The target is a RICIN domain-containing protein from Streptomyces, possibly just one domain of it: MSGFELPKPGKFYEISSKGDPNLVLDVREASQDDGAQAILWGRKFTFNQQWSFEELDGGGAIPRYRIVARHSGKCLDVFEAKEDNETPVIQFGFHGGANQMWDLFWDDVGTHFSLRAVHSGKFLDAFEGATLGTRLIQFQANGQPNQFWGFSPVD

The starting design is a 66-residue minibinder: MRPGMTAAERRALYEDVARQQIEALREQRAKGASDEAIEELTERKRRFIARNFGEEYAREFLRLAQ

Backbone model:
């Protein structure tokens, strides 16, 4: 079974929304702080829109990652490890919790992927659709484009 | 060398993911989606399961979805 190439160690990527591929995952205002909100924003080619995928132990065909913002070195994190729909997704210093671990699933045709937060089983989601400035949350699977992502290497 | 996911862990992951896919289908049906729309969505979700977990789990997903 073939699919798209997984992110490589030591490389940085833009993460674009399937709902609007001109919008990318962004740490709001390039904040250095724990708790800063992840959002969708137009490309600025700045380090707060670039992410590394650090592979974690995981079996089989389901890759598991820590996802790290280039500008701050902080992890994509579900706020306080809460399990509710709409819990904010933020950056936060590494602590090894399952709310900083993400399983990567390819979509049905292998062109995009979804990211499942390990602690809750919920998926990275652009709140109410892929719009400029919308915040990232976790949400139960719904199959909509705002839960699917593409990545492009930065060079 | 990294340890792999056990068969039990992989099974548990499949069950959680499949449950969410079935719940999404139920929500679309409750919102008035036609039988044809549900059939199309079910097939897309089956392919999603097949790509990530393999064809045996995809066949099981179909049985659980209806």
């Amino acid at each position: 079974m073939s699919g798209f190439e997984l992110p490589k160690p030591g490389k940085f990527y833009e993460i674009s929304s399937k709902g609007d591929p001109n919008l990318v995952l962004d740490v709001r205002e390039a904040s250095q702080d724990d708790g800063a909100q992840a959002i969708l924003w137009g490309r600025k080619f700045t380090f707060n829109q670039q992410w590394s995928f650090e592979e974690l132990d995981g079996g089989g065909a389901i890759p598991r990652y820590r996802i790290v913002a280039r500008h701050s070195g902080k992890c994509l994190d579900v706020f306080e490890a809460k399990e509710d729909n709409e819990t904010p997704v933020i950056q936060f210093g590494f602590h090894g919790g399952a709310n900083q671990m993400w399983d990567l699933f390819w979509d049905d045709v292998g062109t995009h992927f979804s990211l499942r937060a390990v602690h809750s089983g919920k998926f990275l989601d652009a709140f109410e659709g892929a719009t400029l400035g919308t915040r990232l949350i976790q949400f139960q699977a719904n199959g909509q484009p705002n839960q699917f992502w593409g990545f492009s290497p930065v060079d | 060398m990294r340890p792999g996911m056990t068969a039990a862990e992989r099974r548990a992951l499949y069950e959680d993911v499949a449950r969410q896919q079935i719940e999404a289908l139920r929500e679309q049906r409750a919102k008035g989606a036609s039988d044809e729309a549900i059939e199309e969505l079910t097939e897309r979700k089956r392919r999603f399961i097949a790509r990530n977990f393999g064809e045996e789990y995809a066949r099981e997903f179909l049985r659980l979805a209806q």

The site spans strand residues of the target, including Phe105, Trp106 and Arg116, and loops carrying Ile62, Asp108 and Ala141. Two binder helices lie against it. Helix 1 presents Leu13, Asp16, Val17, Gln20 and Glu27, while helix 2 presents Arg47, Phe48, Arg51, Asn52 and Phe53.

All structures and outcomes here are computational predictions, not assay measurements. Each trial mutates the incumbent, the best binder so far, and is compared with it.

Trial 1. What follows from combining Arg2Tyr, Gln20Met and Phe53Leu?

Prediction: Predicted affinity falls, and no reliable pose emerges. Loop residue Arg2 only grazes the target, but Gln20 in helix 1 hydrogen-bonds to the backbone of target Gly121 and Ala141, which methionine cannot replicate. In helix 2, leucine offers target Ile62 and Phe105 less surface than Phe53. Either loss could matter.

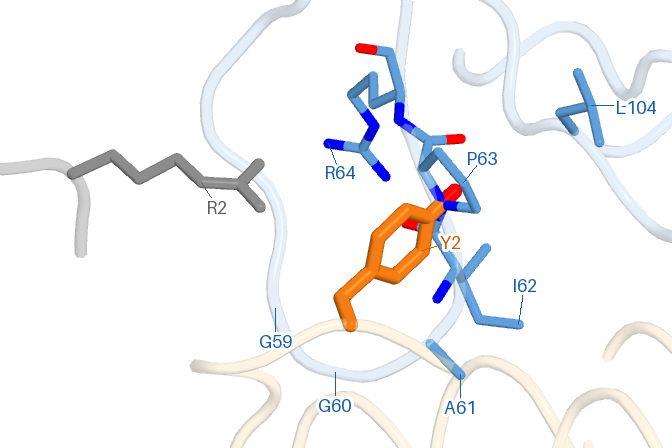
Arg2Tyr overlaid on the earlier pose near target Ala61, Ile62 and Pro63, with the old side chain gray, the new one orange and target residues blue. The close-ups each come from a single predicted structure, whose polar contacts are dashed; some don't hold up in repeat predictions, and the text doesn't count them.

Trial 2. How does Asn52Gln in helix 2 fare?

Prediction: It is predicted to be severely damaging, leaving the placement uncertain. Asn52 rests against target Phe105 and hydrogen-bonds to the Trp106 backbone. Glutamine keeps the amide but adds a methylene, which probably spoils that geometry.

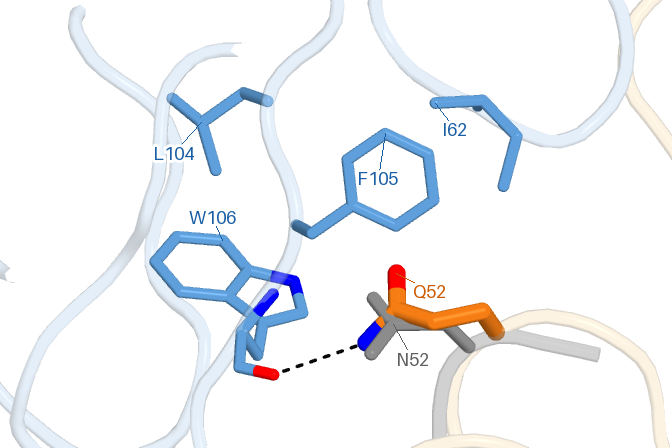
Asn52Gln beside target Phe105 and Trp106.

Trial 3. What do Leu13Trp, Asp16Arg and Lys45His do together?

Prediction: They are expected to reduce affinity sharply, with no dependable pose. Tryptophan may crowd the spot where Leu13 meets target Ile62, Phe105 and Arg116. Asp16Arg replaces a salt bridge to Arg116 with like charges. Lys45 has no stable contact, so the other mutations are likelier causes.

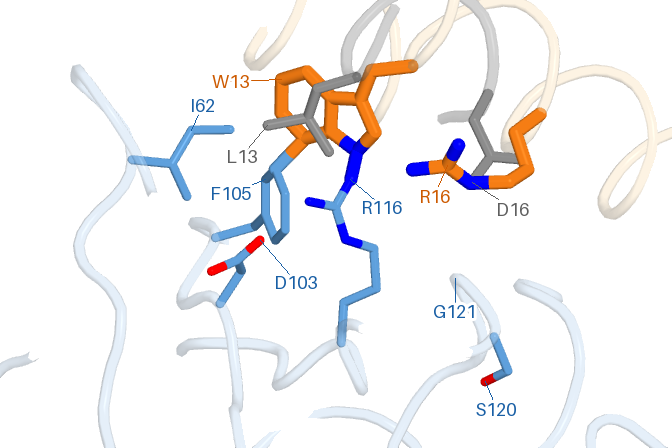
Leu13Trp and Asp16Arg near target Ile62, Phe105 and Arg116.

Trial 4. Does the charge reversal Arg2Glu matter?

Prediction: It is predicted to be tolerated, with no clear gain, and is not kept. Arg2 brushes target Leu56, Asp57 and Gly58, while glutamate makes no lasting contact. This loop position seems to contribute little.

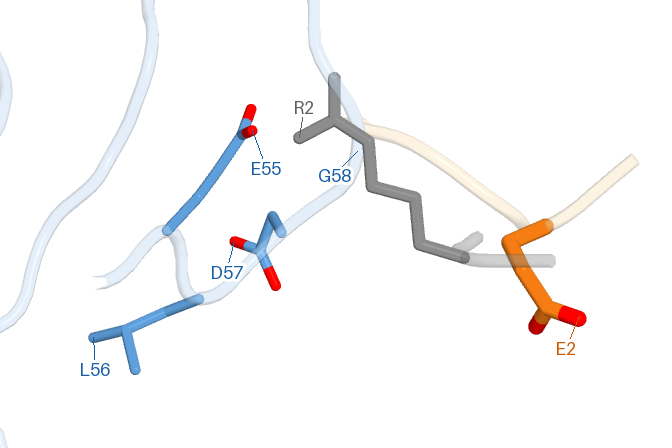
Arg2Glu near target Leu56, Asp57 and Gly58.

Trial 5. What comes of Ala24Val in helix 1?

Prediction: Predicted affinity rises greatly, and this variant becomes the incumbent. Alanine scarcely reaches target Ala141, whereas valine packs against both Ala141 and Asn142. Its extra methyl groups apparently fill a gap, outweighing the lost hydrogen bond between binder Glu27 and target Gln140.

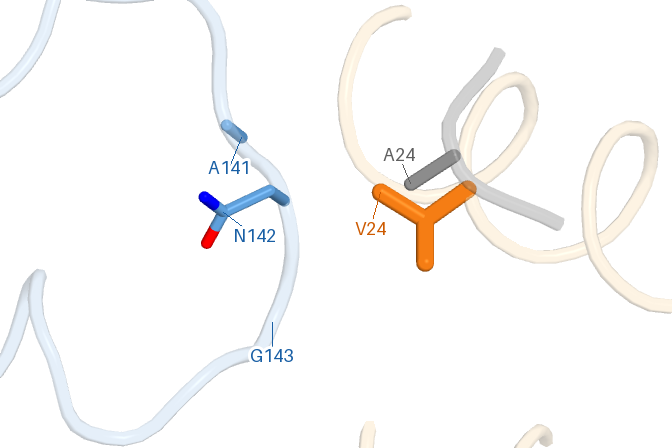
Ala24Val beside target Ala141, Asn142 and Gly143.

Trial 6. What is the effect of Arg47His in helix 2?

Prediction: Predicted affinity is essentially unchanged, so the incumbent stays. Histidine preserves the packing against target Asp108 but gives up arginine's salt bridge, suggesting that this charge pair is dispensable.

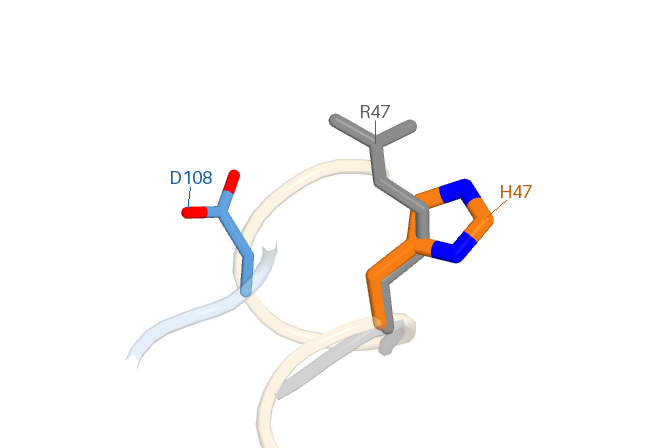
Arg47His next to target Asp108.

Trial 7. How does the binder respond to Arg10Leu in helix 1?

Prediction: The mutation is predicted to be advantageous and joins Val24 in the incumbent. Arginine makes only glancing contact with target Ala61, while leucine settles against it. A nonpolar side chain plausibly suits alanine's methyl group better.

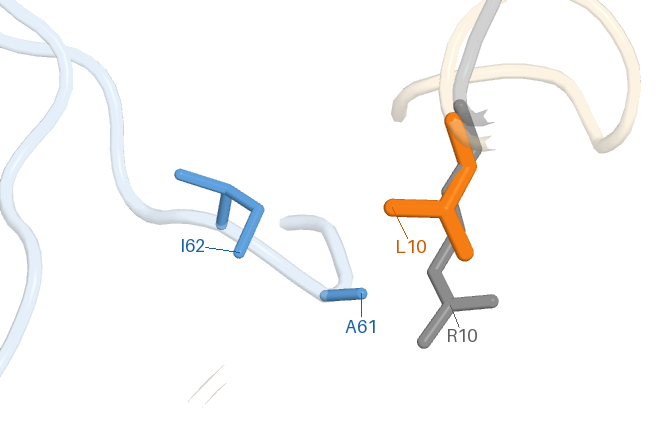
Arg10Leu near target Ala61 and Ile62.

Trial 8. What happens with Val17Phe in helix 1?

Prediction: Predicted affinity falls steeply, and Val17 stays. Valine packs against target Phe105, but the variant cannot be placed with confidence. The larger ring may not fit alongside the binder's present side chains, though no new contacts are available to confirm this.

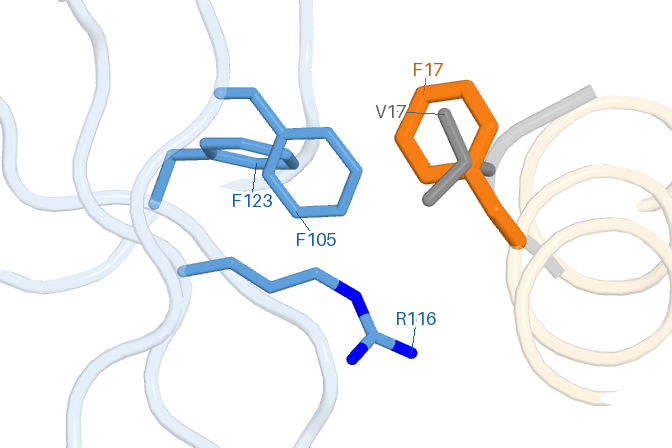
Val17Phe among target Phe105, Arg116 and Phe123.

Trial 9. Where does Asp16Glu in helix 1 lead?

Prediction: It is expected to reduce affinity greatly. Glutamate keeps the salt bridge to target Arg116, and both it and Val17 now pack against that residue. However, binder Gln20 loses its packing and backbone hydrogen bond with target Ala141. The longer acid may shift the helix, so conserving charge is not enough.

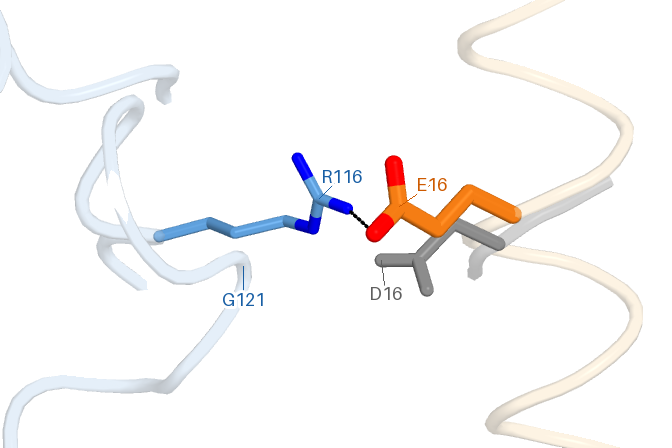
Asp16Glu near target Arg116 and Gly121.

Trial 10. What does Met1Arg do at the amino terminus?

Prediction: Predicted affinity holds about level, and the mutation is set aside. Neither side chain touches the target steadily, so the added charge presumably finds no partner.

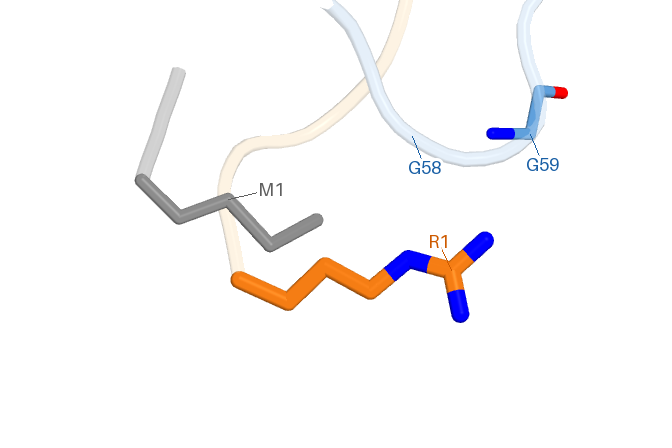
Met1Arg near target Gly58 and Gly59, with the old binder overlaid on the new pose.

Trial 11. How do Arg2Leu, Leu13Tyr and Phe48Ile fare as a set?

Prediction: The set is predicted to be highly damaging and yields no trustworthy pose. In the incumbent, Arg2 lies against target Asp57, and Phe48 covers the stretch from Phe105 to Asp108. Isoleucine may be too short to span it, and tyrosine may crowd Leu13's place, but their effects cannot be separated.

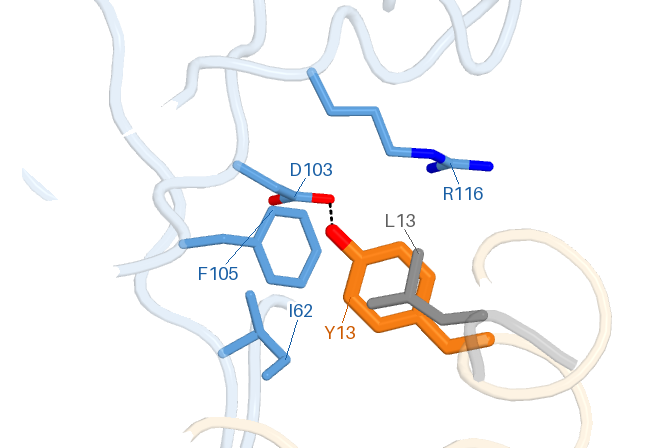
Leu13Tyr near target Ile62, Phe105 and Arg116.

Trial 12. What results from Met1Ile, Leu10Arg and Gln20Met?

Prediction: Predicted affinity drops sharply, and the pose is unresolved. Met1 has no steady contact to lose. Leu10Arg undoes the earlier gain beside target Ala61, while Gln20Met removes the amide that binds the target backbone. Both probably contribute.

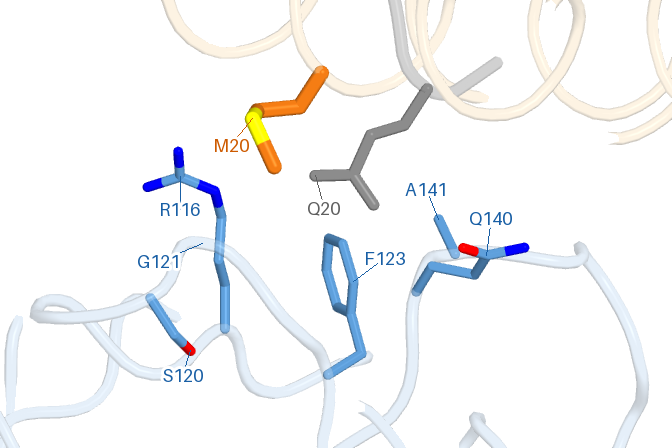
Gln20Met near target Gly121, Gln140 and Ala141.

Trial 13. What happens when Val17Phe, Phe48Arg and Arg51Ile come together?

Prediction: They are expected to enhance affinity, and all three enter the incumbent. Phe17 packs against target Phe105 and also reaches Phe123. In helix 2, Arg48 hydrogen-bonds to target Ser114 and the backbone of Phe105 and Trp106, while lying along Trp106, Asp107, Asp108 and Phe148. Ile51 gives up arginine's backbone bonds to Asp107 and Asp108 and rests on target Phe4 and Asp108. Binder Asn52 gains packing against Trp106.

Val17Phe alone was predicted to be damaging, so its effect seems to depend on its partners. Arg48 may anchor a pose that accommodates the ring, but no mutation can be credited individually.

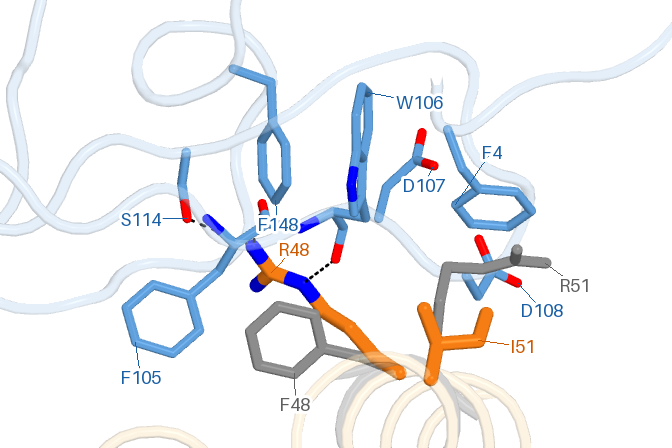
Phe48Arg and Arg51Ile near target Phe4, Phe105 through Asp108, Ser114 and Phe148.

Trial 14. What is the outcome of Met5Leu, Phe17Trp and Gln20Met?

Prediction: A large fall in affinity is expected. Loop residue 5 moves from target Gly58 to Ile62, and Trp17 retains Phe105 and Phe123. Met20, however, loses glutamine's backbone bonds and hardly reaches Ala141, while Val24 leaves Ala141 and Asn142. This end of helix 1 seems to lift away, through lost bonds, tryptophan's bulk or both.

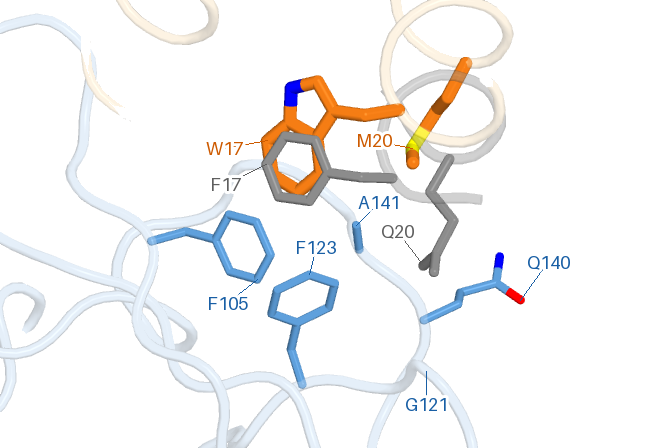
Gln20Met and Phe17Trp near target Phe105, Gly121, Phe123 and Ala141.

Trial 15. How do Leu13Phe, Asp16Asn and Asn52Asp affect the design?

Prediction: They are predicted to be very damaging, and no credible pose is found. Phenylalanine adds bulk beside target Ile62 and Phe105, and Asn16 lacks the charge to pair with Arg116. Unlike asparagine, charged Asp52 cannot donate a side-chain hydrogen bond to the Trp106 backbone. Any of these could be responsible.

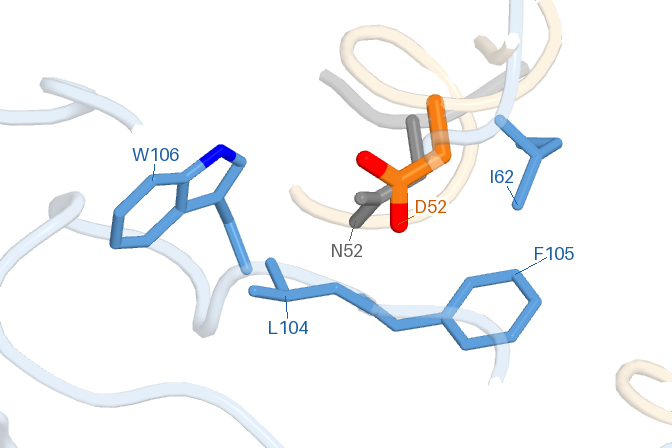
Asn52Asp overlaid on the earlier pose beside target Phe105 and Trp106.

Trial 16. What does Ile51His in helix 2 change?

Prediction: It is predicted to be tolerated without clear benefit, so Ile51 remains. Histidine keeps target Phe4 and trades Asp108 for Trp106, which binder Asn52 stops packing against. Binder Leu10 also replaces Leu13 against target Ile62. These exchanges appear to balance.

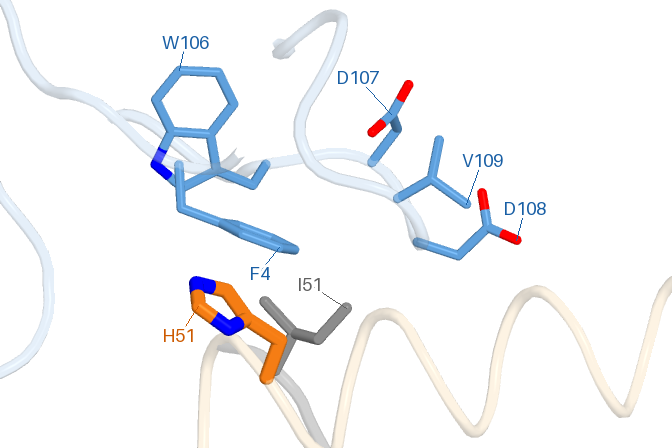
Ile51His near target Phe4, Trp106 and Asp108.

The best design comes from trial 13 and carries Arg10Leu, Val17Phe, Ala24Val, Phe48Arg and Arg51Ile. Its interface is confidently modelled, and its predicted affinity is far above that of the start: MRPGMTAAELRALYEDFARQQIEVLREQRAKGASDEAIEELTERKRRRIAINFGEEYAREFLRLAQ

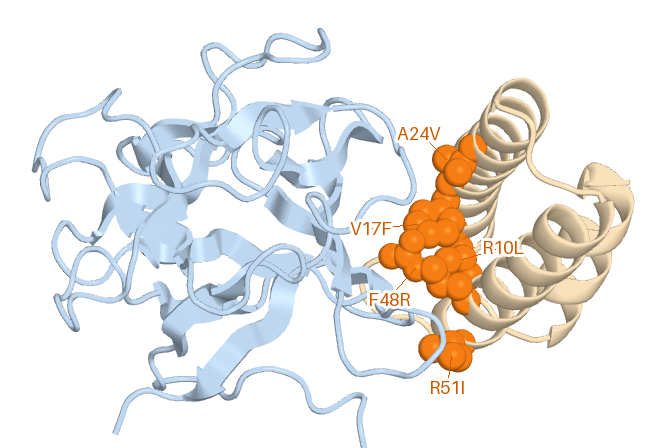
The final complex, with the target pale blue, the binder pale orange and side chains that differ from the start as orange spheres.

The predictions favor nonpolar cover for target Ile62, Phe105 and Phe123, supplied by binder Leu13, Phe17 and Phe53, with valine at 24 against the Ala141 loop. Leucine is preferred to arginine at 10, although its Ala61 contact does not persist in the final model. Phe17 is supported only alongside Arg48, which bonds to the target's strands, and Ile51.

They also favor polar side chains of precise length: Asp16 for target Arg116, Gln20 for the Gly121 and Ala141 backbone, and Asn52 for the Trp106 backbone. Positions 1, 2, 47 and 51 accept some variation, and in the final model binder Arg44 supplies the salt bridge to target Asp108.

The predictions argue against lengthening Asp16 or Asn52, even with the same functional group. Aromatic residues at 13, methionine at 20 and removal of the negative charge at 16 also look best avoided, though each was tried only in combination.